The target is a Xaa-Pro dipeptidyl-peptidase-like domain-containing protein from Tilletia, or possibly one domain of it: MEESVFVPVSDSVQLEARIYNPSTSLAGSPAPRGLAIVAHPYGSLGGCFDDHVVCALAEALLVKRQFQVVTFNSRGVGQSTGRASWTGASESEDYQHVLEWSMRNFEAQHASVRGASIVLCGYSAGSLYCSTSKAKVSGSPRTWSTRPPLYVLVSYPQGVLWALSFFQSARYNKALNNLLVEGQADVLLVYGTKDDFTSQKTYESWTGPLQSSQLSVEAVKDADHFWRTRASLKKLVDCVEGWVGRHIQE

The binder is a nanobody (VHH) with this starting sequence: EVQLVESGGGLVQPGRSLTLSCAASGFTNNILLMTWYRQAPGKQRELVAFILKGITRYADSVKGRFTISRDNAKNSIYLQMNSLRPEDTALYYCAAADGDYPDPTEEELYWGQGTQVTVSS

Backbone model:
Amino acid sequence: MEESVFVPVSDSVQLEARIYNPSTSLAGSPAPRGLAIVAHPYGSLGGCFDDHVVCALAEALLVKRQFQVVTFNSRGVGQSTGRASWTGASESEDYQHVLEWSMRNFEAQHASVRGASIVLCGYSAGSLYCSTSKAKVSGSPRTWSTRPPLYVLVSYPQGVLWALSFFQSARYNKALNNLLVEGQADVLLVYGTKDDFTSQKTYESWTGPLQSSQLSVEAVKDADHFWRTRASLKKLVDCVEGWVGRHIQE
Amino acid sequence: EVQLVESGGGLVQPGRSLTLSCAASGFTNNILLMTWYRQAPGKQRELVAFILKGITRYADSVKGRFTISRDNAKNSIYLQMNSLRPEDTALYYCAAADGDYPDPTEEELYWGQGTQVTVSS
């Protein structure tokens, strides 16, 4: 079931969002296992919540893992108001606000749910913004799992981070390092070996020193930055939903 | 050998337009990022605009007036400069990296020789 809403992220900016529910929360329907937020890539590359990777990930989490899934359009995309920032700072703050709003909405819609998992997901530029956000439980602490939140970073654009952040790459590097501190998060980083924004060599050089029990790194052979083939998209989706499933089955 | 060759600079009156071109050759990897920088007399070099596989970004001082574009077949980028102002007077440089460079230094970029743009009445 799909709902269309606008999420206010400031006094003057609201973001177009879709909420996908795996079932009604009423008697006889399966309760959602968790909440997932999925951010799209840059709007100037055609990024919006209709992006094929975003939609495939949302569908897999909704159908196979029974998550409530929220997708949203960045500021200045689709019906969202506001203007894109140069550094991604506003988009990072937006992700945090959408997350907080979505957690409150989940608590209101699914009041009987206990121990729900949280997945923060982003594709390409969306993975940068996702990595800066933190799920903070304050309203209904029994609703949420005591396990660390799960982060899914698809095609993290490390090789061009300087350009996409407009000289603010240190912010995003620091945010990712903070997630890998023990107990803060479980992180999946998935990329294609033919990614032409960040080469396989760059991913390997970058991720090698990031050894942490909290980090899973998955290279998908012959996939590019855009996951253009059905086979590569299927491998991505299977990797992500499988990883999520293993982390919520306790 | 790697080369970046700029052209199209000149002397123009305020309010007029110029188009700068930069042709790249000799790169061994895909050129992902191509940029325009400028350096006014007595000032530090500053980023004007870049293009990364269709993503375009502009410095605030030129947004709405300048447009960057790329011709992949010619491995060239262009900077269309409209509504030129005296403060746009500078030596304009094209720069690029050979492949991906996640935080390039000036030594890791290839630079053209620059083309002078002078805006005066």

The site combines the target's helical residues Trp162, Ala163 and Leu164 with loops carrying Tyr42, Leu45, Trp86, Val160, Phe166, Phe167 and Phe197. Among these aromatic and aliphatic side chains lie polar ones, including Ser44, Ser85 and Asp196. Residues are numbered sequentially along each chain, without an antibody numbering scheme. All structures and binding effects described here are computed, and none is measured. Each candidate is built from, and compared with, the best design so far, called the reference.

Changing isoleucine 55 to valine, in the binder's CDR2 loop, gives a candidate that is predicted to bind worse. In the reference, Ile55 rests against the target's Tyr42 and Leu45. Valine keeps the branched, hydrophobic character but is one carbon smaller, so it may fill this space less well. The candidate cannot be placed reliably on the target, which leaves its contacts unknown, and Ile55 stays.

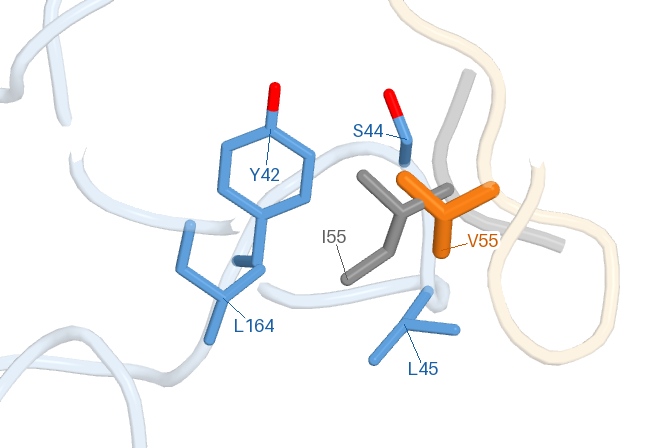
Isoleucine 55 to valine, with the old side chain gray, the new one orange, and target residues Tyr42, Ser44, Leu45 and Leu164 blue. These views use one predicted model apiece and draw its polar contacts as dashes; the text goes by what most predictions agree on, which may be fewer bonds.

With proline 102 changed to tyrosine in CDR3, the candidate comes out behind in the prediction. Pro102 lies against the target's Gln158, while the tyrosine variant yields no dependable model of the complex. Proline restricts the backbone, so its replacement may loosen the loop as well as add bulk.

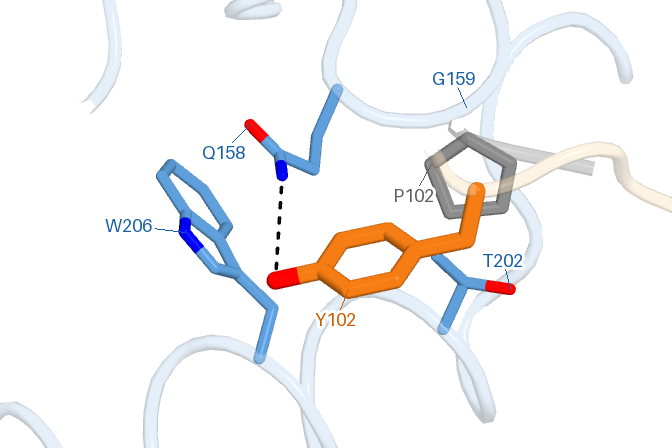
Proline 102 to tyrosine, near target residues Gln158, Gly159, Thr202 and Trp206.

A pair of CDR2 changes, lysine 53 to arginine and glycine 54 to isoleucine, is inferior by the score. Lys53 forms a salt bridge with the target's Asp196 and leans on Phe197, while Gly54 just grazes the target's Leu45. Arginine preserves the charge in a different shape, and isoleucine adds bulk while limiting backbone freedom. Either could be responsible, and there is no trustworthy structure to consult.

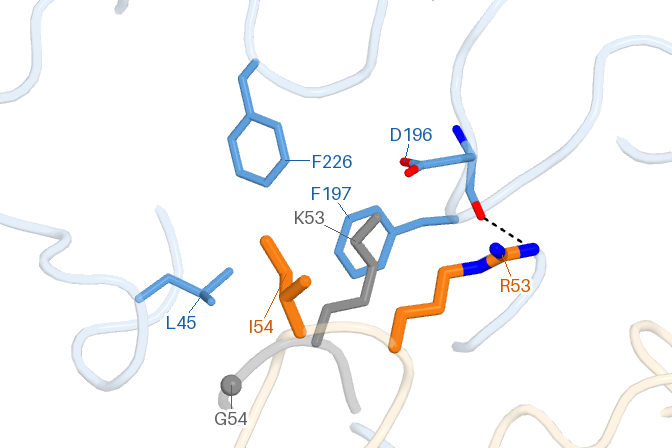
Lysine 53 to arginine and glycine 54 to isoleucine, with target residues Leu45, Asp196, Phe197 and Phe226.

Arginine 57 to tyrosine in CDR2, combined with proline 102 to leucine in CDR3, is predicted to be damaging. Arg57 hydrogen-bonds to the target's Tyr42 and to the backbone of Ser85 and Trp86, and also lies against Trp86. The candidate's placement is uncertain. Tyrosine may be unable to reproduce those bonds, but the loss of proline could equally account for the result. The starting design remains the reference.

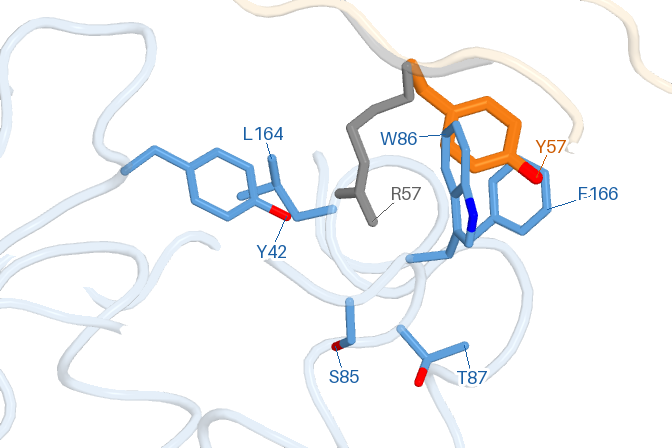
Arginine 57 to tyrosine, laid onto the reference pose, with target residues including Tyr42, Ser85 and Trp86.

Changing leucine 52 to valine in CDR2 gives a candidate that is predicted to bind far better. Leu52 contacts the target's Val160, Leu164 and Phe197, whereas Val52 sits against Ala163 and Leu164, and the nanobody shifts on the site. In CDR1, Leu32 leaves the target's Phe197 and gains Val160, Trp162 and Ala163. The binder's Leu33 and Leu47 lose touch with the target's Ala163 and Phe167, respectively. The shorter side chain plausibly lets the binder settle more snugly on the helical patch, an example of how one carbon can influence a whole interface. This candidate becomes the reference.

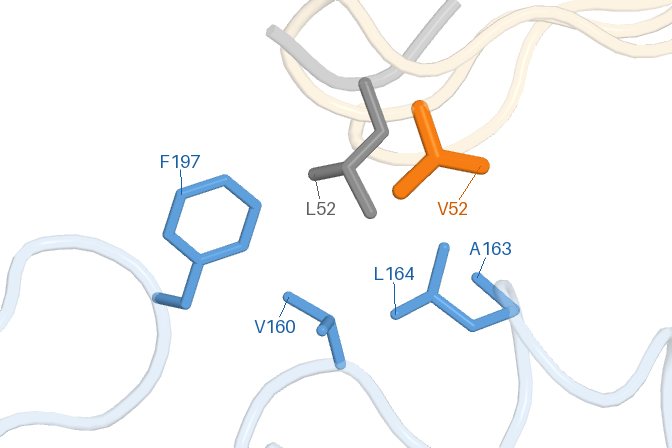
Leucine 52 to valine, with target residues Val160, Ala163, Leu164 and Phe197.

Arginine 57 to phenylalanine, together with aspartate 103 to histidine in CDR3, is predicted to be tolerated, scoring about level with the reference. In the shifted arrangement, Arg57 contacts the target's Tyr42, Ala84 and Trp86, bonds to the Ser85 backbone and forms a salt bridge with Glu91. Phe57 instead makes nonpolar contacts with Tyr42, Trp86 and Leu164. Position 103 likewise exchanges a hydrogen bond to the target's Ser169 for contact with Trp162. New packing may offset the lost polar interactions, and neither change is kept.

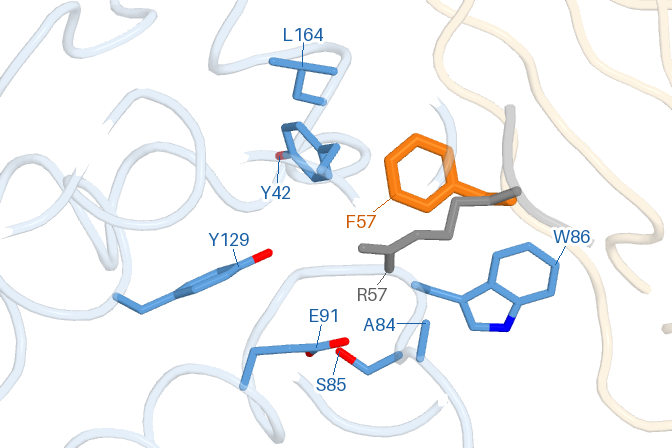
Arginine 57 to phenylalanine, with target residues including Tyr42, Trp86, Glu91 and Leu164.

When alanine 97 is changed to tryptophan and threonine 105 to tyrosine, both in CDR3, the candidate comes out far behind in the prediction. Ala97 sits against the target's Trp162, and Thr105 only brushes Phe167. No credible bound arrangement emerges. A large ring may not fit where a methyl group already reaches the target, although the two changes cannot be judged separately.

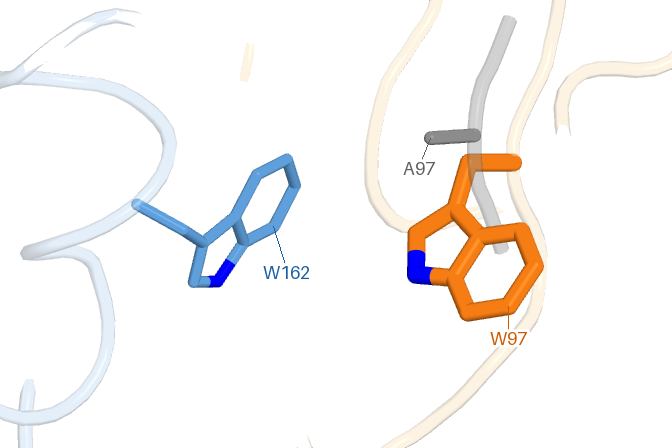
Alanine 97 to tryptophan, beside the target's Trp162.

Proline 102 to leucine with threonine 105 to leucine is far inferior by the score. Pro102 has no persistent target contact in this reference, Thr105 only skims the target's Phe167, and the candidate's position is unresolved. The contacts therefore do not explain the loss, which may instead reflect an altered CDR3 shape.

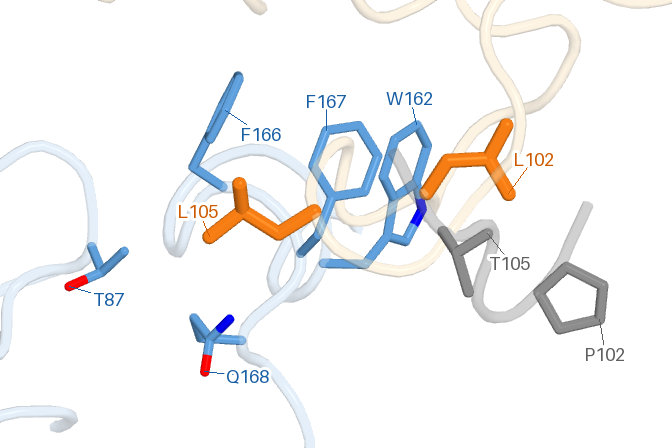
Proline 102 to leucine and threonine 105 to leucine, laid onto the reference pose, with target residues including Trp162, Phe166 and Phe167.

Alanine 97 to threonine and proline 104 to isoleucine, made together in CDR3, yield a candidate predicted to bind worse. Both positions touch the target's Trp162 before and after. The losses appear elsewhere: the binder's Leu32 parts from the target's Val160 and Ala163, and its Val52 from Leu164. Bulkier residues around Trp162 may nudge the other loops out of place.

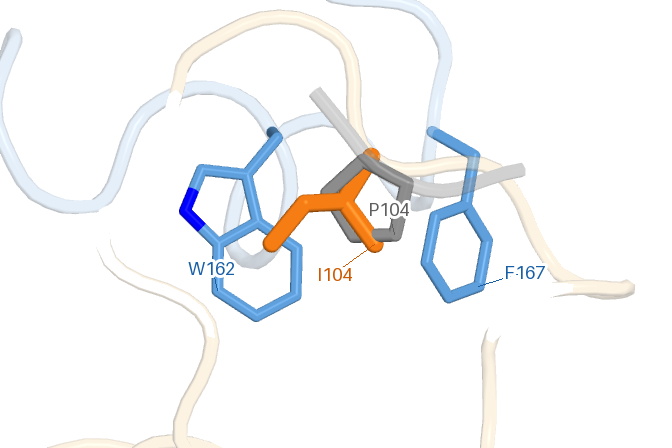
Proline 104 to isoleucine, with target residues Trp162 and Phe167.

Arginine 57 to alanine, made alone, is predicted to be severely damaging. The change removes most of a side chain that engages the target's Tyr42, Ala84, Ser85, Trp86 and Glu91, and the complex is no longer modelled with confidence. Because phenylalanine is tolerated here in a pair, the likelier problem is lost reach toward the target rather than lost charge.

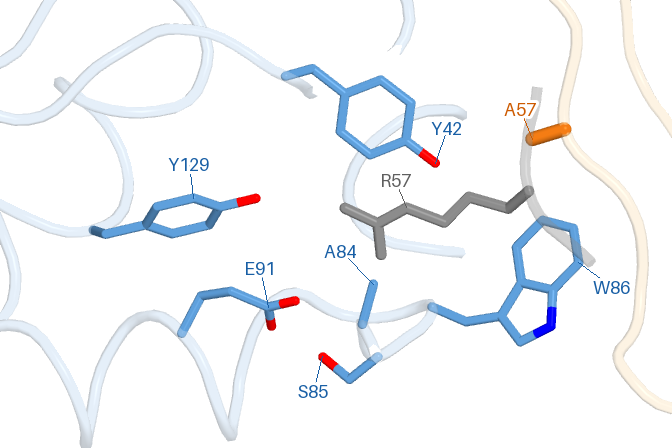
Arginine 57 to alanine, with target residues including Tyr42, Ser85, Trp86 and Glu91.

The candidate changing isoleucine 55 to aspartate is predicted to bind far worse. Ile55 now nestles among the target's Tyr42, Leu45, Leu164 and Phe197. The variant has no reliable pose, but burying a carboxylate among these residues would be expected to cost it its bound water with little in return. The reference still differs from the start only by Val52.

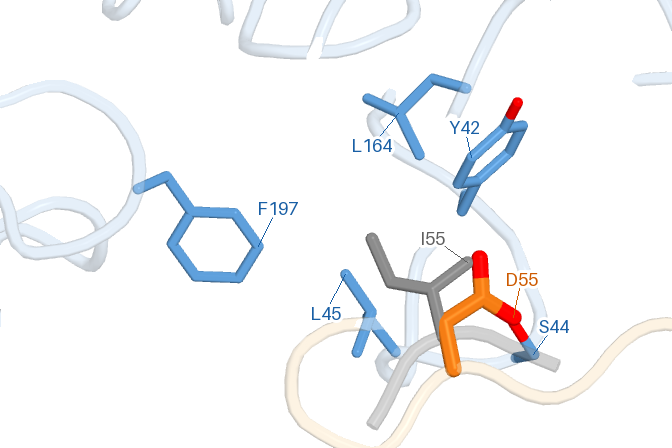
Isoleucine 55 to aspartate, with target residues Tyr42, Ser44, Leu45, Leu164 and Phe197.

Glycine 99 to valine in CDR3 comes out far behind in the prediction. Gly99 makes glancing contact with the target's Trp162, and Val99 finds no lasting partner. The binder's Leu33 gains the target's Ala163 but loses Phe167, while the binder's Leu32 and Phe50 lose Ala163 and Phe166, respectively. The branched side chain seems to disturb the surrounding packing without contributing any of its own.

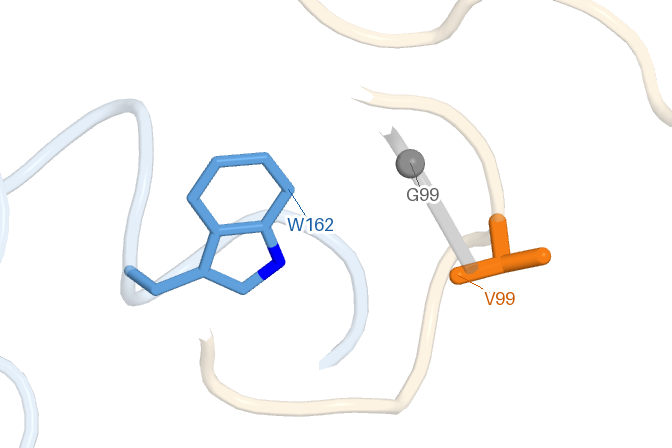
Glycine 99 to valine, beside the target's Trp162.

Changing arginine 57 to asparagine and glycine 99 to asparagine is predicted to be advantageous. Asn57 gives up the salt bridge to the target's Glu91, but keeps the Ser85 backbone bond and the Trp86 contact, and hydrogen-bonds to Tyr42. Asn99 adds a hydrogen bond to the target's Trp162. Small amides may suit these spots because tyrosine and tryptophan offer polar groups at their ring edges. Neither change can be credited alone, and both pass into the new reference.

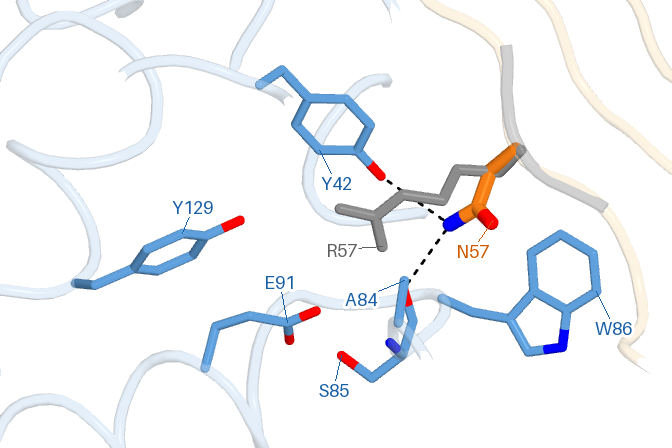
Arginine 57 to asparagine, with target residues including Tyr42, Ser85, Trp86 and Glu91.

With lysine 53 changed to leucine, the candidate is far inferior by the score. Lys53 now bonds to the backbone of the target's Asp196 and lies along Phe197. Leucine, with no side-chain hydrogen-bond donor, contacts Leu164 instead. The binder's Ile55 loses that same partner, and its Thr56 and Asn57 lose their bonds to the target's Ser44 and Ser85. Lysine thus appears to help hold this stretch of CDR2 in register, and it is retained.

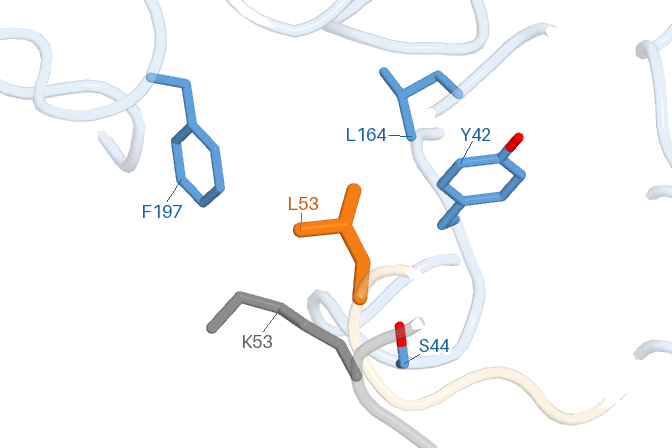
Lysine 53 to leucine, with the old binder laid onto the new pose, near target residues Tyr42, Ser44, Leu164 and Phe197.

Proline 104 to isoleucine with glutamate 108 to aspartate, both in CDR3, comes out about even in the prediction. Ile104 keeps proline's contact with the target's Trp162 and also reaches Phe167, while neither acid at position 108 engages the target consistently. An added contact need not improve a design, and the pair is not kept. The result hints that threonine 97 is the costly change in the earlier pairing, though the references differ.

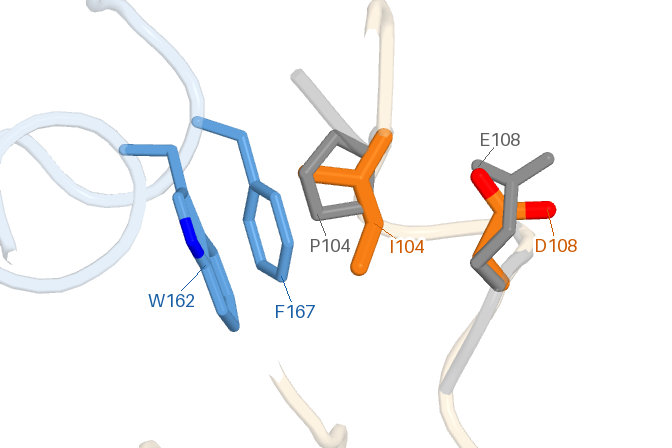
Proline 104 to isoleucine and glutamate 108 to aspartate, with target residues Trp162 and Phe167.

Asparagine 30 to proline with methionine 34 to alanine, both in CDR1, is superior by the score. Neither position holds a stable contact with the target before or after, but the binder's Asn99 gains a hydrogen bond to the backbone of the target's Gly159. The effect is presumably indirect: proline may stiffen CDR1, or alanine may alter the packing beneath the loops. Both changes are carried forward.

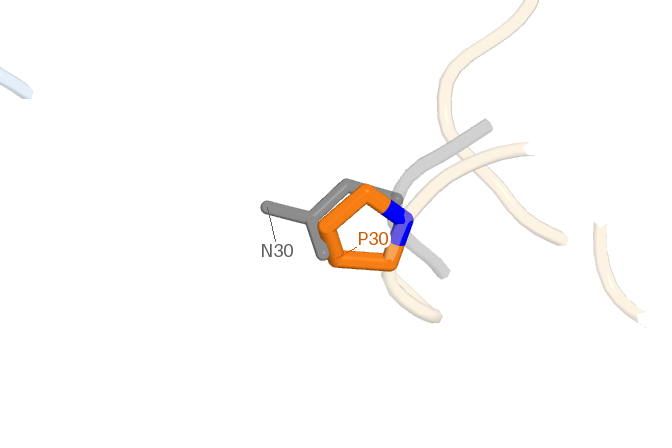
Asparagine 30 to proline, with no target residue close enough to be drawn.

The best design overall carries Pro30, Ala34, Val52, Asn57 and Asn99. It is predicted to bind far better than the start, and its interface is modelled with confidence.

Its sequence is: EVQLVESGGGLVQPGRSLTLSCAASGFTNPILLATWYRQAPGKQRELVAFIVKGITNYADSVKGRFTISRDNAKNSIYLQMNSLRPEDTALYYCAAADNDYPDPTEEELYWGQGTQVTVSS

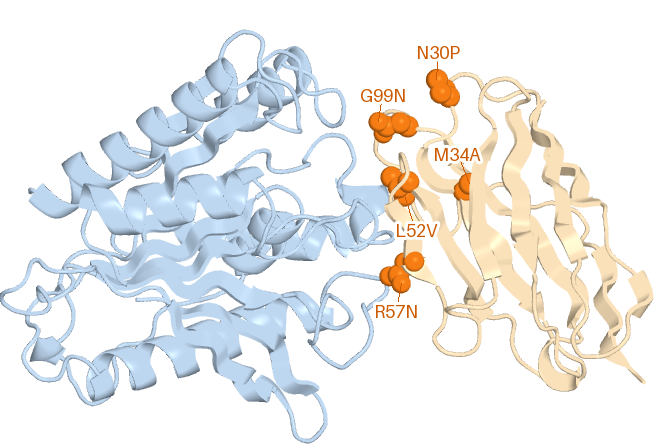
The whole final complex, with the target pale blue, the binder pale orange, and side chains that differ from the start as orange spheres.

Against this target, the predictions favor closely fitted hydrophobic side chains supported by hydrogen bonds. The binder's Leu32, Leu33 and Val52 cover the target's Trp162, Ala163 and Leu164, while its Leu47 and Phe50 meet the target's Trp86 and Phe166. The preferred size depends on the position: compact valine over leucine at 52, but isoleucine over valine at 55. For polar contacts, the predictions favor lysine at 53, reaching the target's Asp196, and a residue at 57 large enough to engage Trp86, with no need for charge. Asparagines at 57 and 99 are favored as a pair, as are Pro30 and Ala34 away from the contact surface.

The predictions argue against aspartate at 55, leucine at 53, alanine at 57, valine at 99 and replacement of Pro102. Enlarging Ala97 or Thr105 also looks unfavorable, though that evidence comes only from paired changes.